# Side-chain edits in a minibinder against a 3-keto-disaccharide hydrolase domain

Target sequence: MLIAVLFADLAYSQPTSKDGSISLFDGKTLNGWRKAERDTAPDHAWIVQNGELSFDPAIGHGGDIVTTKTFKNFDLSVDFKVSEAGNSGIKYRLLPNTSLGCEFQLIDDSKHPDAKLGINGNRKTAALYDVFPPDPNKPYKPAGEWNTARIVVKGDNVEHWLNGVKVLQYTRGSEPFKQAIAQSKFKSTKGFAEAASSPILLQAHGDKITFRNIKIKEL

Starting binder sequence: MKTKEELVKEFEELEKKEGINVHLPAPDDMEPREFVEEMSEEDLQDMLDILREYVEYLKKEGAIPPGGKYNISLSDFPDEDEIKLRKILN

A model of the two together, with the target as the first chain:
């Protein structure tokens, strides 16, 4: 029986703050989130404790979660804390009804082997995963510490920010973007990054990841 | 043609032998083994073939840590393989 999602949207929406942003995480519940690719509640390995949202693989298995709302143009801010040798991600511009999309990579750059793969560091934290690397001088704090991811989407222009510093800018559909996609794992993905609107996704990669202060401003 | 039981056993043996854990998005009311067992024999064979090829890549790159576990998710595979597996699991 699929009954909880509509009530969660109505009952638990957060008010808009003075700067026009909305909190996507109330610090107490998973209202406003659902299991990716299914119309069910997040799996119980997604836990809320002390104002923090974690995927904890020690609790159980589970899949990615997405917002029940979709967003077109936005300014998203997310605090994250990666576990030692951990891997996760924040995805946007998902292909309809899938978990495939643009990914702000969240990974232990120093200890996770995937961070050393790819092209020019495009699998490191704050990359557009497997497409574009972030500025190598990014102000990244190590695993176990809090960092702030920010993703700004304005039409075809996208920015990734880490800890207050812009570390990547790209233009969807530009020639550099097309060339980068052609060399990436997404080369055969029809419609990659083309959706005008999609949910925001938090990835369950099988490693512990913790989030807080998830805020979005529609632009 | 291998039976489903043989294929499930091969999957579990591969994980144990290689020190990997394949993170599947199993629902709360289903153990991961049950989630694998619900795949068709053809789909499970396809997943095993994809996984073996990816594990060989990881071994060539020296990416699997000694004595530890390497978590693999569907998003780690090449795009064609990820798309195929996500369709199977939905």
């Amino acid at each position: 029986m699929l009954i909880a999602v509509l009530f969660a949207d109505l009952a638990y929406s957060q008010p808009t703050s003075k700067d026009g942003s909305i909190s996507l995480f109330d610090g107490k519940t998973l209202n406003g989130w659902r299991k990716a690719e299914r119309d069910t509640a997040p799996d119980h390995a997604w836990i809320v404790q002390n104002g923090e949202l974690s995927f904890d693989p020690a609790i159980g298995h589970g899949g990615d979660i997405v917002t029940t709302k979709t967003f077109k143009n936005f300014d998203l801010s997310v605090d994250f804390k990666v576990s030692e040798a951990g891997n996760s991600g924040i995805k946007y511009r998902l292909l309809p009804n899938t978990s495939l999309g643009c990914e702000f990579q969240l990974i232990d750059d120093s200890k996770h082997p995937d961070a050393k793969l790819g092209i020019n560091g495009n699998r490191k934290t704050a990359a557009l995963y497997d497409v574009f690397p972030p500025d190598p001088n990014k102000p990244y704090k190590p695993a176990g510490e809090w960092n702030t991811a920010r993703i700004v989407v304005k039409g075809d222009n996208v920015e990734h920010w880490l800890n207050g510093v812009k570390v990547l800018q790209y233009t969807r559909g530009s020639e550099p973007f097309k060339q980068a996609i052609a060399q990436s794992k997404f080369k055969s993905t029809k419609g990659f990054a083309e959706a005008a609107s999609s949910p925001i996704l938090l990835q369950a990669h099988g490693d512990k990841i913790t989030f807080r202060n998830i805020k979005i401003k529609e632009l | 043609m291998k039976t489903k039981e043989e294929l499930v056993k091969e999957f579990e043996e591969l994980e144990k032998k290689e020190g990997i854990n394949v993170h599947l998005p199993a629902p709360d009311d289903m153990e991961p083994r049950e989630f694998v067992e619900e795949m068709s024999e053809e789909d499970l064979q396809d997943m095993l073939d994809i996984l073996r090829e990816y594990v060989e890549y990881l071994k060539k790159e020296g990416a699997i840590p000694p004595g530890g576990k390497y978590n693999i998710s569907l998003s780690d595979f090449p795009d064609e393989d990820e798309i195929k597996l996500r369709k199977i699991l939905n």

The target is a 3-keto-disaccharide hydrolase domain-containing protein from Bacteroidota. The 90-residue binder covers a site made mostly of loops, including those bearing target H61, L100, K185 and H205. Every structure and every effect on binding described here comes from prediction, and none is measured. Each mutant is made from, and compared with, the running best, initially the starting binder.

## A to F at position 26

Binder loop residue A26 grazes target K35, D43, H61 and G62. Phenylalanine is disfavored by the calculation. The ring only brushes target H61 and G62, while binder D28 loses contacts with target H44, suggesting that the added bulk disturbs the loop.

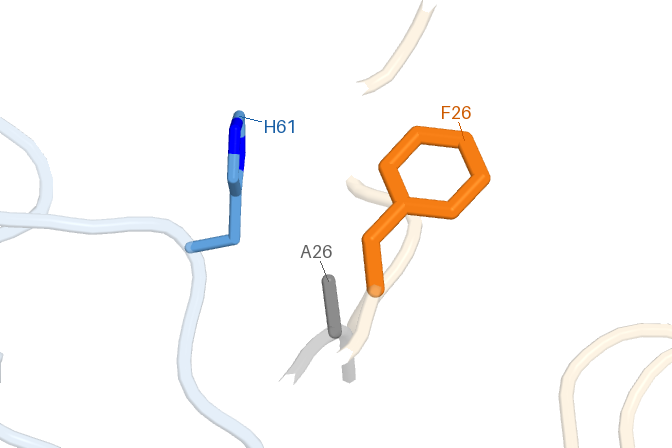
A to F at position 26 beside target H61, with the old side chain gray, the new one orange and the target blue. The close-ups each come from a single predicted structure, whose polar contacts are dashed; only those that persist from model to model count as bonds in the text.

## E to Q at position 82

E82, in binder helix 4, lies against target L100 and forms a salt bridge with target K185. The edit brings a predicted loss. Glutamine keeps the packing but not the bridge, so the charge probably matters.

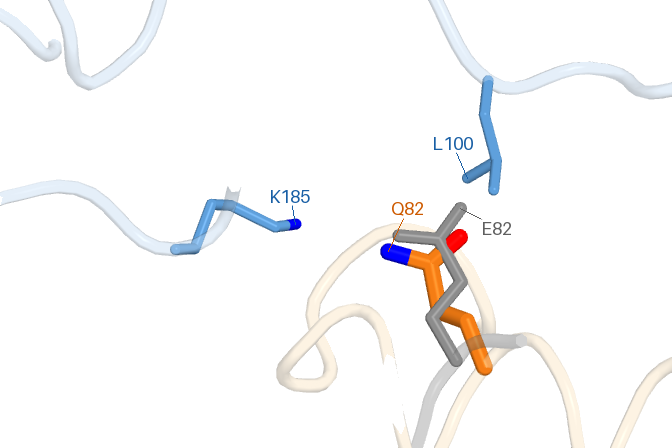
E to Q at position 82, with target L100 and K185.

## P to I at position 32

P32, in binder helix 2, rests on target H61. With isoleucine, the modelled interaction gets weaker. I32 finds no lasting partner, and binder H23 loses its hydrogen bond to the target G62 backbone. Proline's rigidity may hold this region in place.

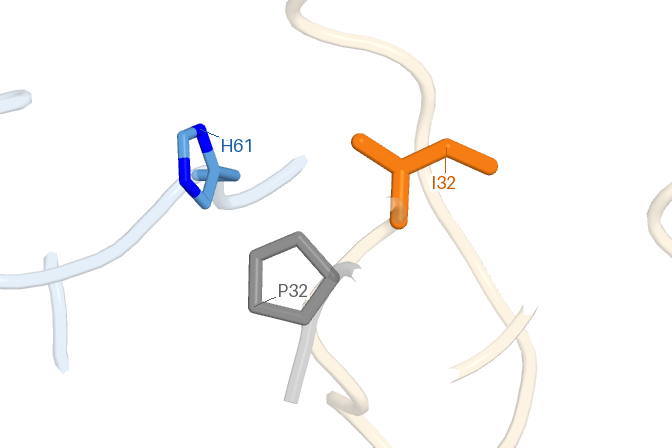
P to I at position 32, with target H61.

## L to N at position 24 and Y to T at position 70

Binder loop residue L24 skims target H61 and G62, while Y70, in strand 2, lies against target H112 and P113. The pair is strongly disfavored. N24 remains marginal, and T70 reaches only target P113. Lost aromatic packing could be responsible, though neither edit is tested alone.

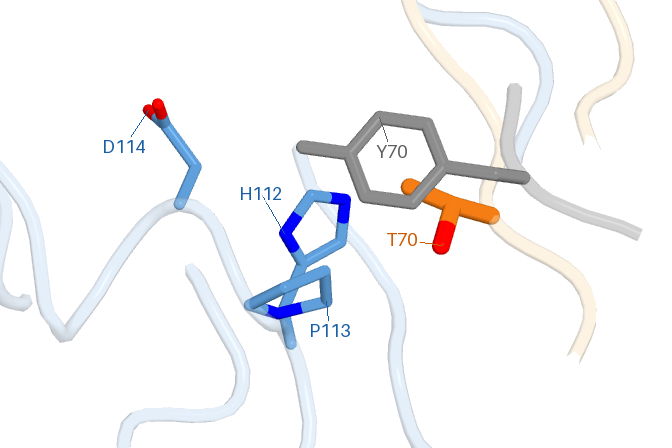
Y to T at position 70, with target H112, P113 and D114.

## D to N at position 28 and D to E at position 79

Binder loop residue D28 hydrogen-bonds to target H44, close to the like-charged D43. D79, in helix 4, contacts target K185, F186 and T189, bonding backbone to backbone with K185. The predicted loss is large. N28 switches to target K35, and E79 keeps target T189 but leaves K185 and F186. Either shift may contribute.

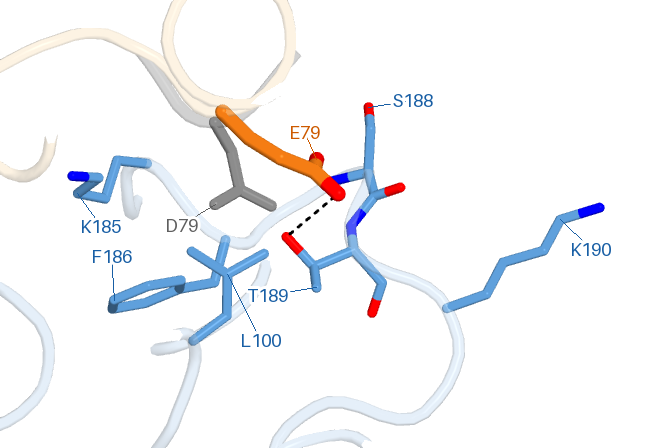
D to E at position 79, with target K185, F186, S188 and T189.

## A to M at position 26 and D to H at position 79

Binder A26 makes only glancing contacts, whereas D79 nestles against the target K185 loop. Together these edits are expected to hurt. M26 packs against target H61, but H79 loses target F186 and the backbone bond to K185, which may outweigh the new packing.

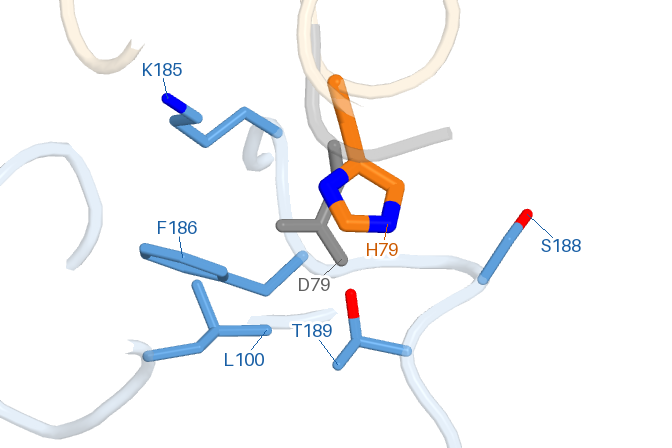
D to H at position 79, with target K185, F186 and T189.

## E to M at position 80

E80, in binder helix 4, touches and hydrogen-bonds to target S188. The modelled interaction gets much weaker with methionine, which scarcely reaches that serine. Losing a polar partner plausibly contributes, but the contacts do not fully explain so large an effect.

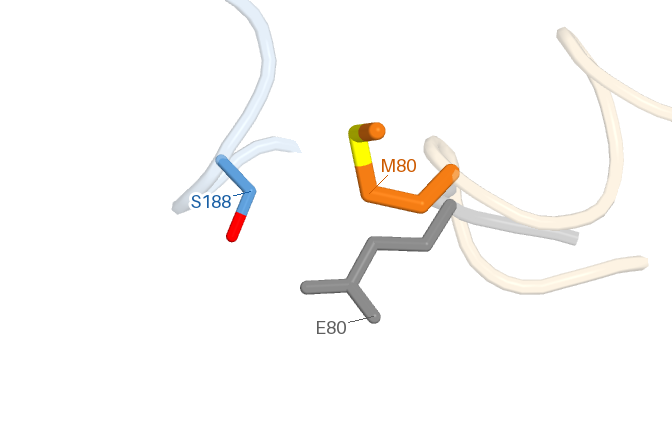
E to M at position 80, with target S188.

## D to E at position 79 and R to K at position 86

In binder helix 4, D79 holds the target K185 loop and R86 forms a salt bridge with target E37. The calculation disfavors this mutant. E79 retains only target T189, and K86 trades the bridge for a hydrogen bond to target S99. Both charges are preserved, which points to side-chain geometry at one or both positions.

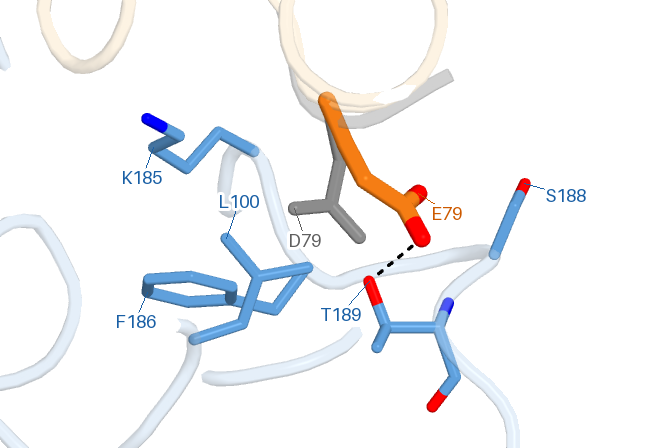
D to E at position 79, with target L100, K185, F186 and T189.

## E to N at position 18 and H to Y at position 23

E18, in binder helix 1, has no stable target contact. Binder loop residue H23 lies against target F55, H205 and G206 and hydrogen-bonds to the G62 backbone. The result is a predicted gain, and both edits enter the running best.

N18 stays off the interface, and Y23 keeps target G62, H205 and G206. Binder Y54 and Y57 gain hydrogen bonds to target D114 and the G118 backbone, respectively. Location makes Y23 the likelier contributor, but the edits are not separated. The bond from binder P25 to target K35 disappears, as in every earlier mutant, so its loss alone is a poor explanation of their outcomes.

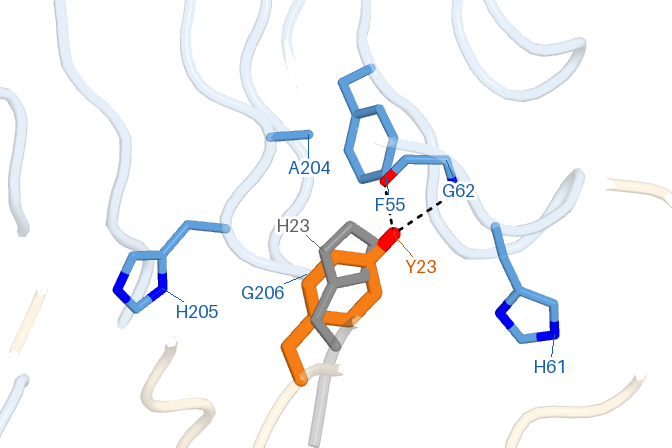
H to Y at position 23, with target F55, H61, G62, H205 and G206.

## N to Y at position 71 and I to Y at position 72

In binder strand 2, N71 hydrogen-bonds to target H112, G206 and D207, while I72 brushes target H112 and H205. The tyrosines are expected to hurt considerably. They settle against target H112, P113 and D114, but the bonds to G206 and D207 vanish, as do those just gained by binder Y54 and Y57. The rings may be too bulky here.

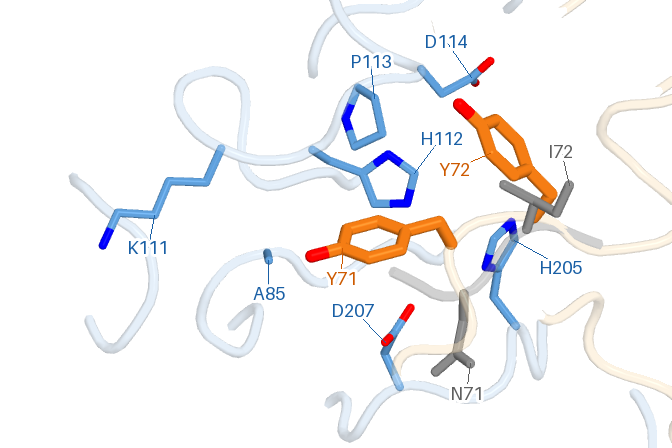
N to Y at position 71 and I to Y at position 72, with target H112, P113, D114 and D207.

## M to K at position 30

Binder loop residue M30 lightly touches target H61. Lysine is favored by the calculation and joins the running best. K30 has no persistent target partner, but binder Y23 and A26 gain hydrogen bonds to the target H61 backbone. The benefit looks indirect, perhaps because a solvent-facing lysine lets the loop settle.

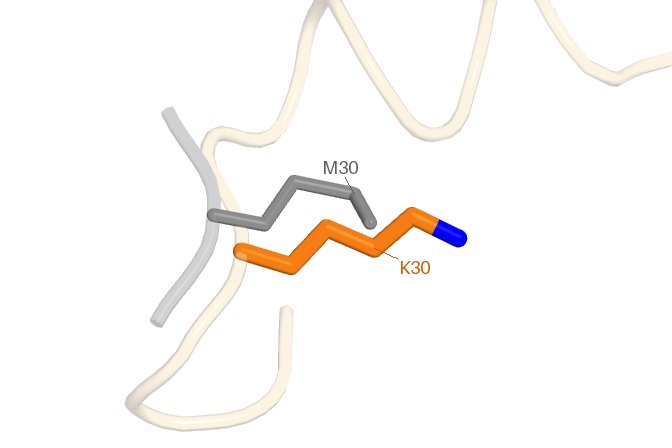
M to K at position 30, with no target residue near enough to draw.

## L to F at position 58

L58, in binder helix 3, sits against target P113 and L117. The modelled interaction weakens with phenylalanine. F58 keeps both partners, but binder D76 loses contact with target D114, R123 and Y129, suggesting that the larger ring shifts the neighboring interface.

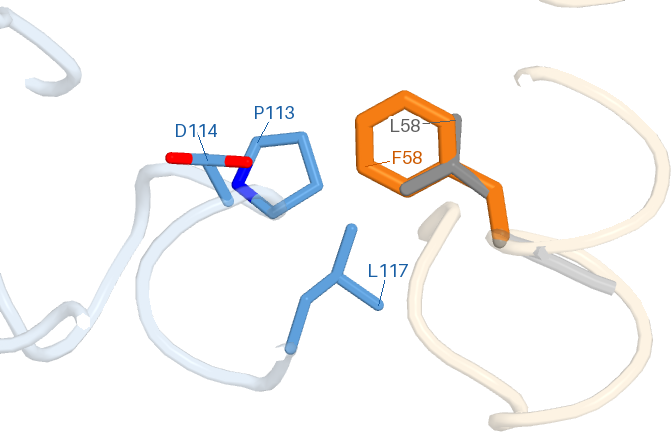
L to F at position 58, with target P113, D114 and L117.

## D to N at position 79

In the running best, binder D79 contacts target L100, K185, F186 and T189, with both a salt bridge and a backbone bond to K185. Asparagine gives a large predicted loss. Despite its similar shape, it loses both links to target K185 and the L100 packing. This lone edit argues that the negative charge matters.

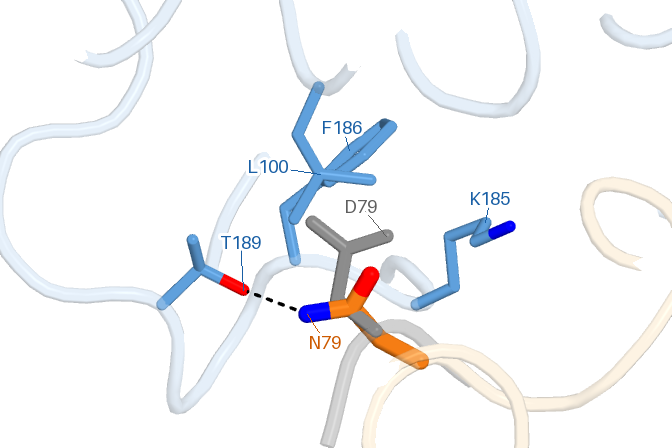
D to N at position 79, with target L100, K185, F186 and T189.

## E to A at position 31 and Y to H at position 57

Binder loop residue E31 grazes target H61. Y57, in helix 3, rests on target L117 and hydrogen-bonds to the G118 backbone. The combination is disfavored. A31 remains peripheral, and H57 keeps target L117 but seems too short to reach G118. The bonds to the target H61 backbone also disappear, so either edit could be responsible.

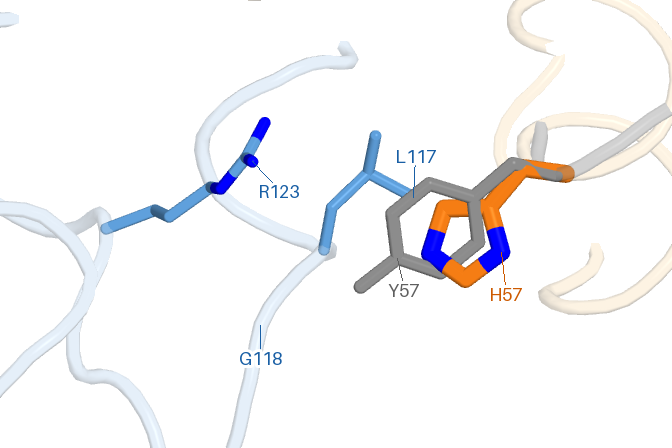
Y to H at position 57, with target L117, G118 and R123.

## F to L at position 77

Binder loop residue F77 hydrogen-bonds through its backbone to target K185. Leucine is expected to hurt. That bond survives, but binder D76 loses target Y129 and binder D79 loses target L100. The aromatic ring may brace these neighbors from within the binder.

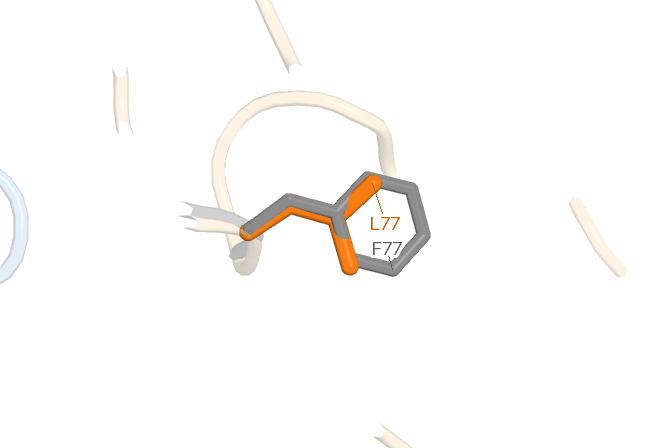
F to L at position 77, with no target residue near enough to draw.

## E to V at position 82

Binder E82 still pairs with target K185 and lies against L100. The calculation strongly disfavors valine, which hardly reaches either partner. Glutamine, on an earlier background, keeps the packing and costs less, suggesting that both length and charge count.

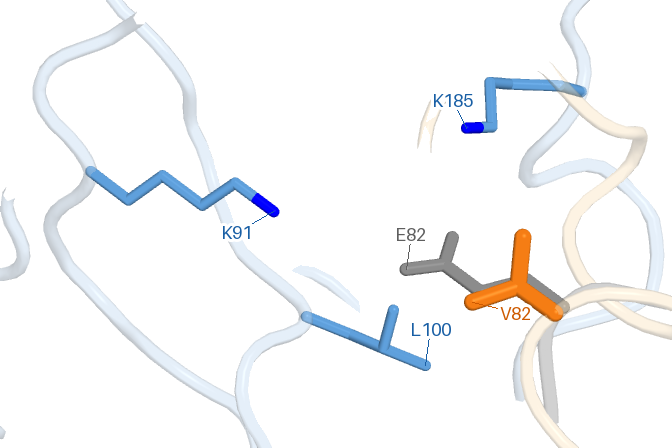
E to V at position 82, with target K91, L100 and K185.

## The final design

The overall best carries E to N at position 18, H to Y at position 23 and M to K at position 30. Its modelled interaction is much stronger than that of the starting binder, and its interface is predicted with confidence.

Final binder sequence: MKTKEELVKEFEELEKKNGINVYLPAPDDKEPREFVEEMSEEDLQDMLDILREYVEYLKKEGAIPPGGKYNISLSDFPDEDEIKLRKILN

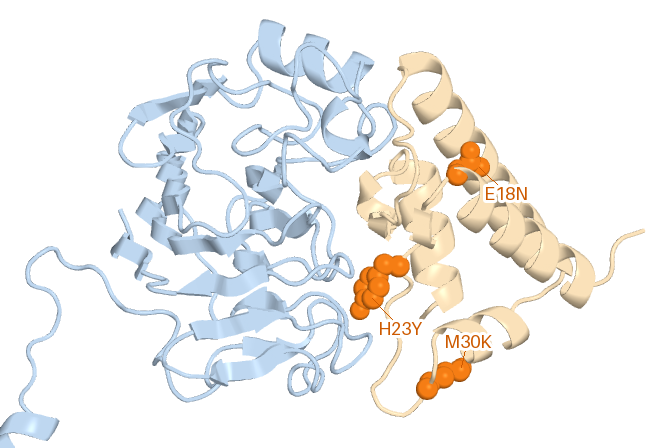
The final complex, with the target pale blue, the binder pale orange and side chains that differ from the start as orange spheres.

## What this target wants from a binder

The predictions most clearly favor acidic side chains around target K185: a short aspartate at binder position 79 and a longer glutamate at 82, both also reaching target L100. They prefer glutamate to methionine at position 80, and favor keeping binder P32 against target H61, binder L58 against target P113 and L117, and binder F77 as a probable support.

Near the target H61 loop, they favor lysine over methionine at binder position 30, apparently for its effect on nearby hydrogen bonds. Evidence from paired edits is less certain, but supports tyrosines at binder positions 23, 57 and 70, asparagine at 71 facing target G206 and D207, and arginine at 86 facing target E37.

The calculations argue against neutralizing the acids at binder positions 79, 80 and 82, or adding aromatic bulk at 26, at 58, or at 71 and 72 together.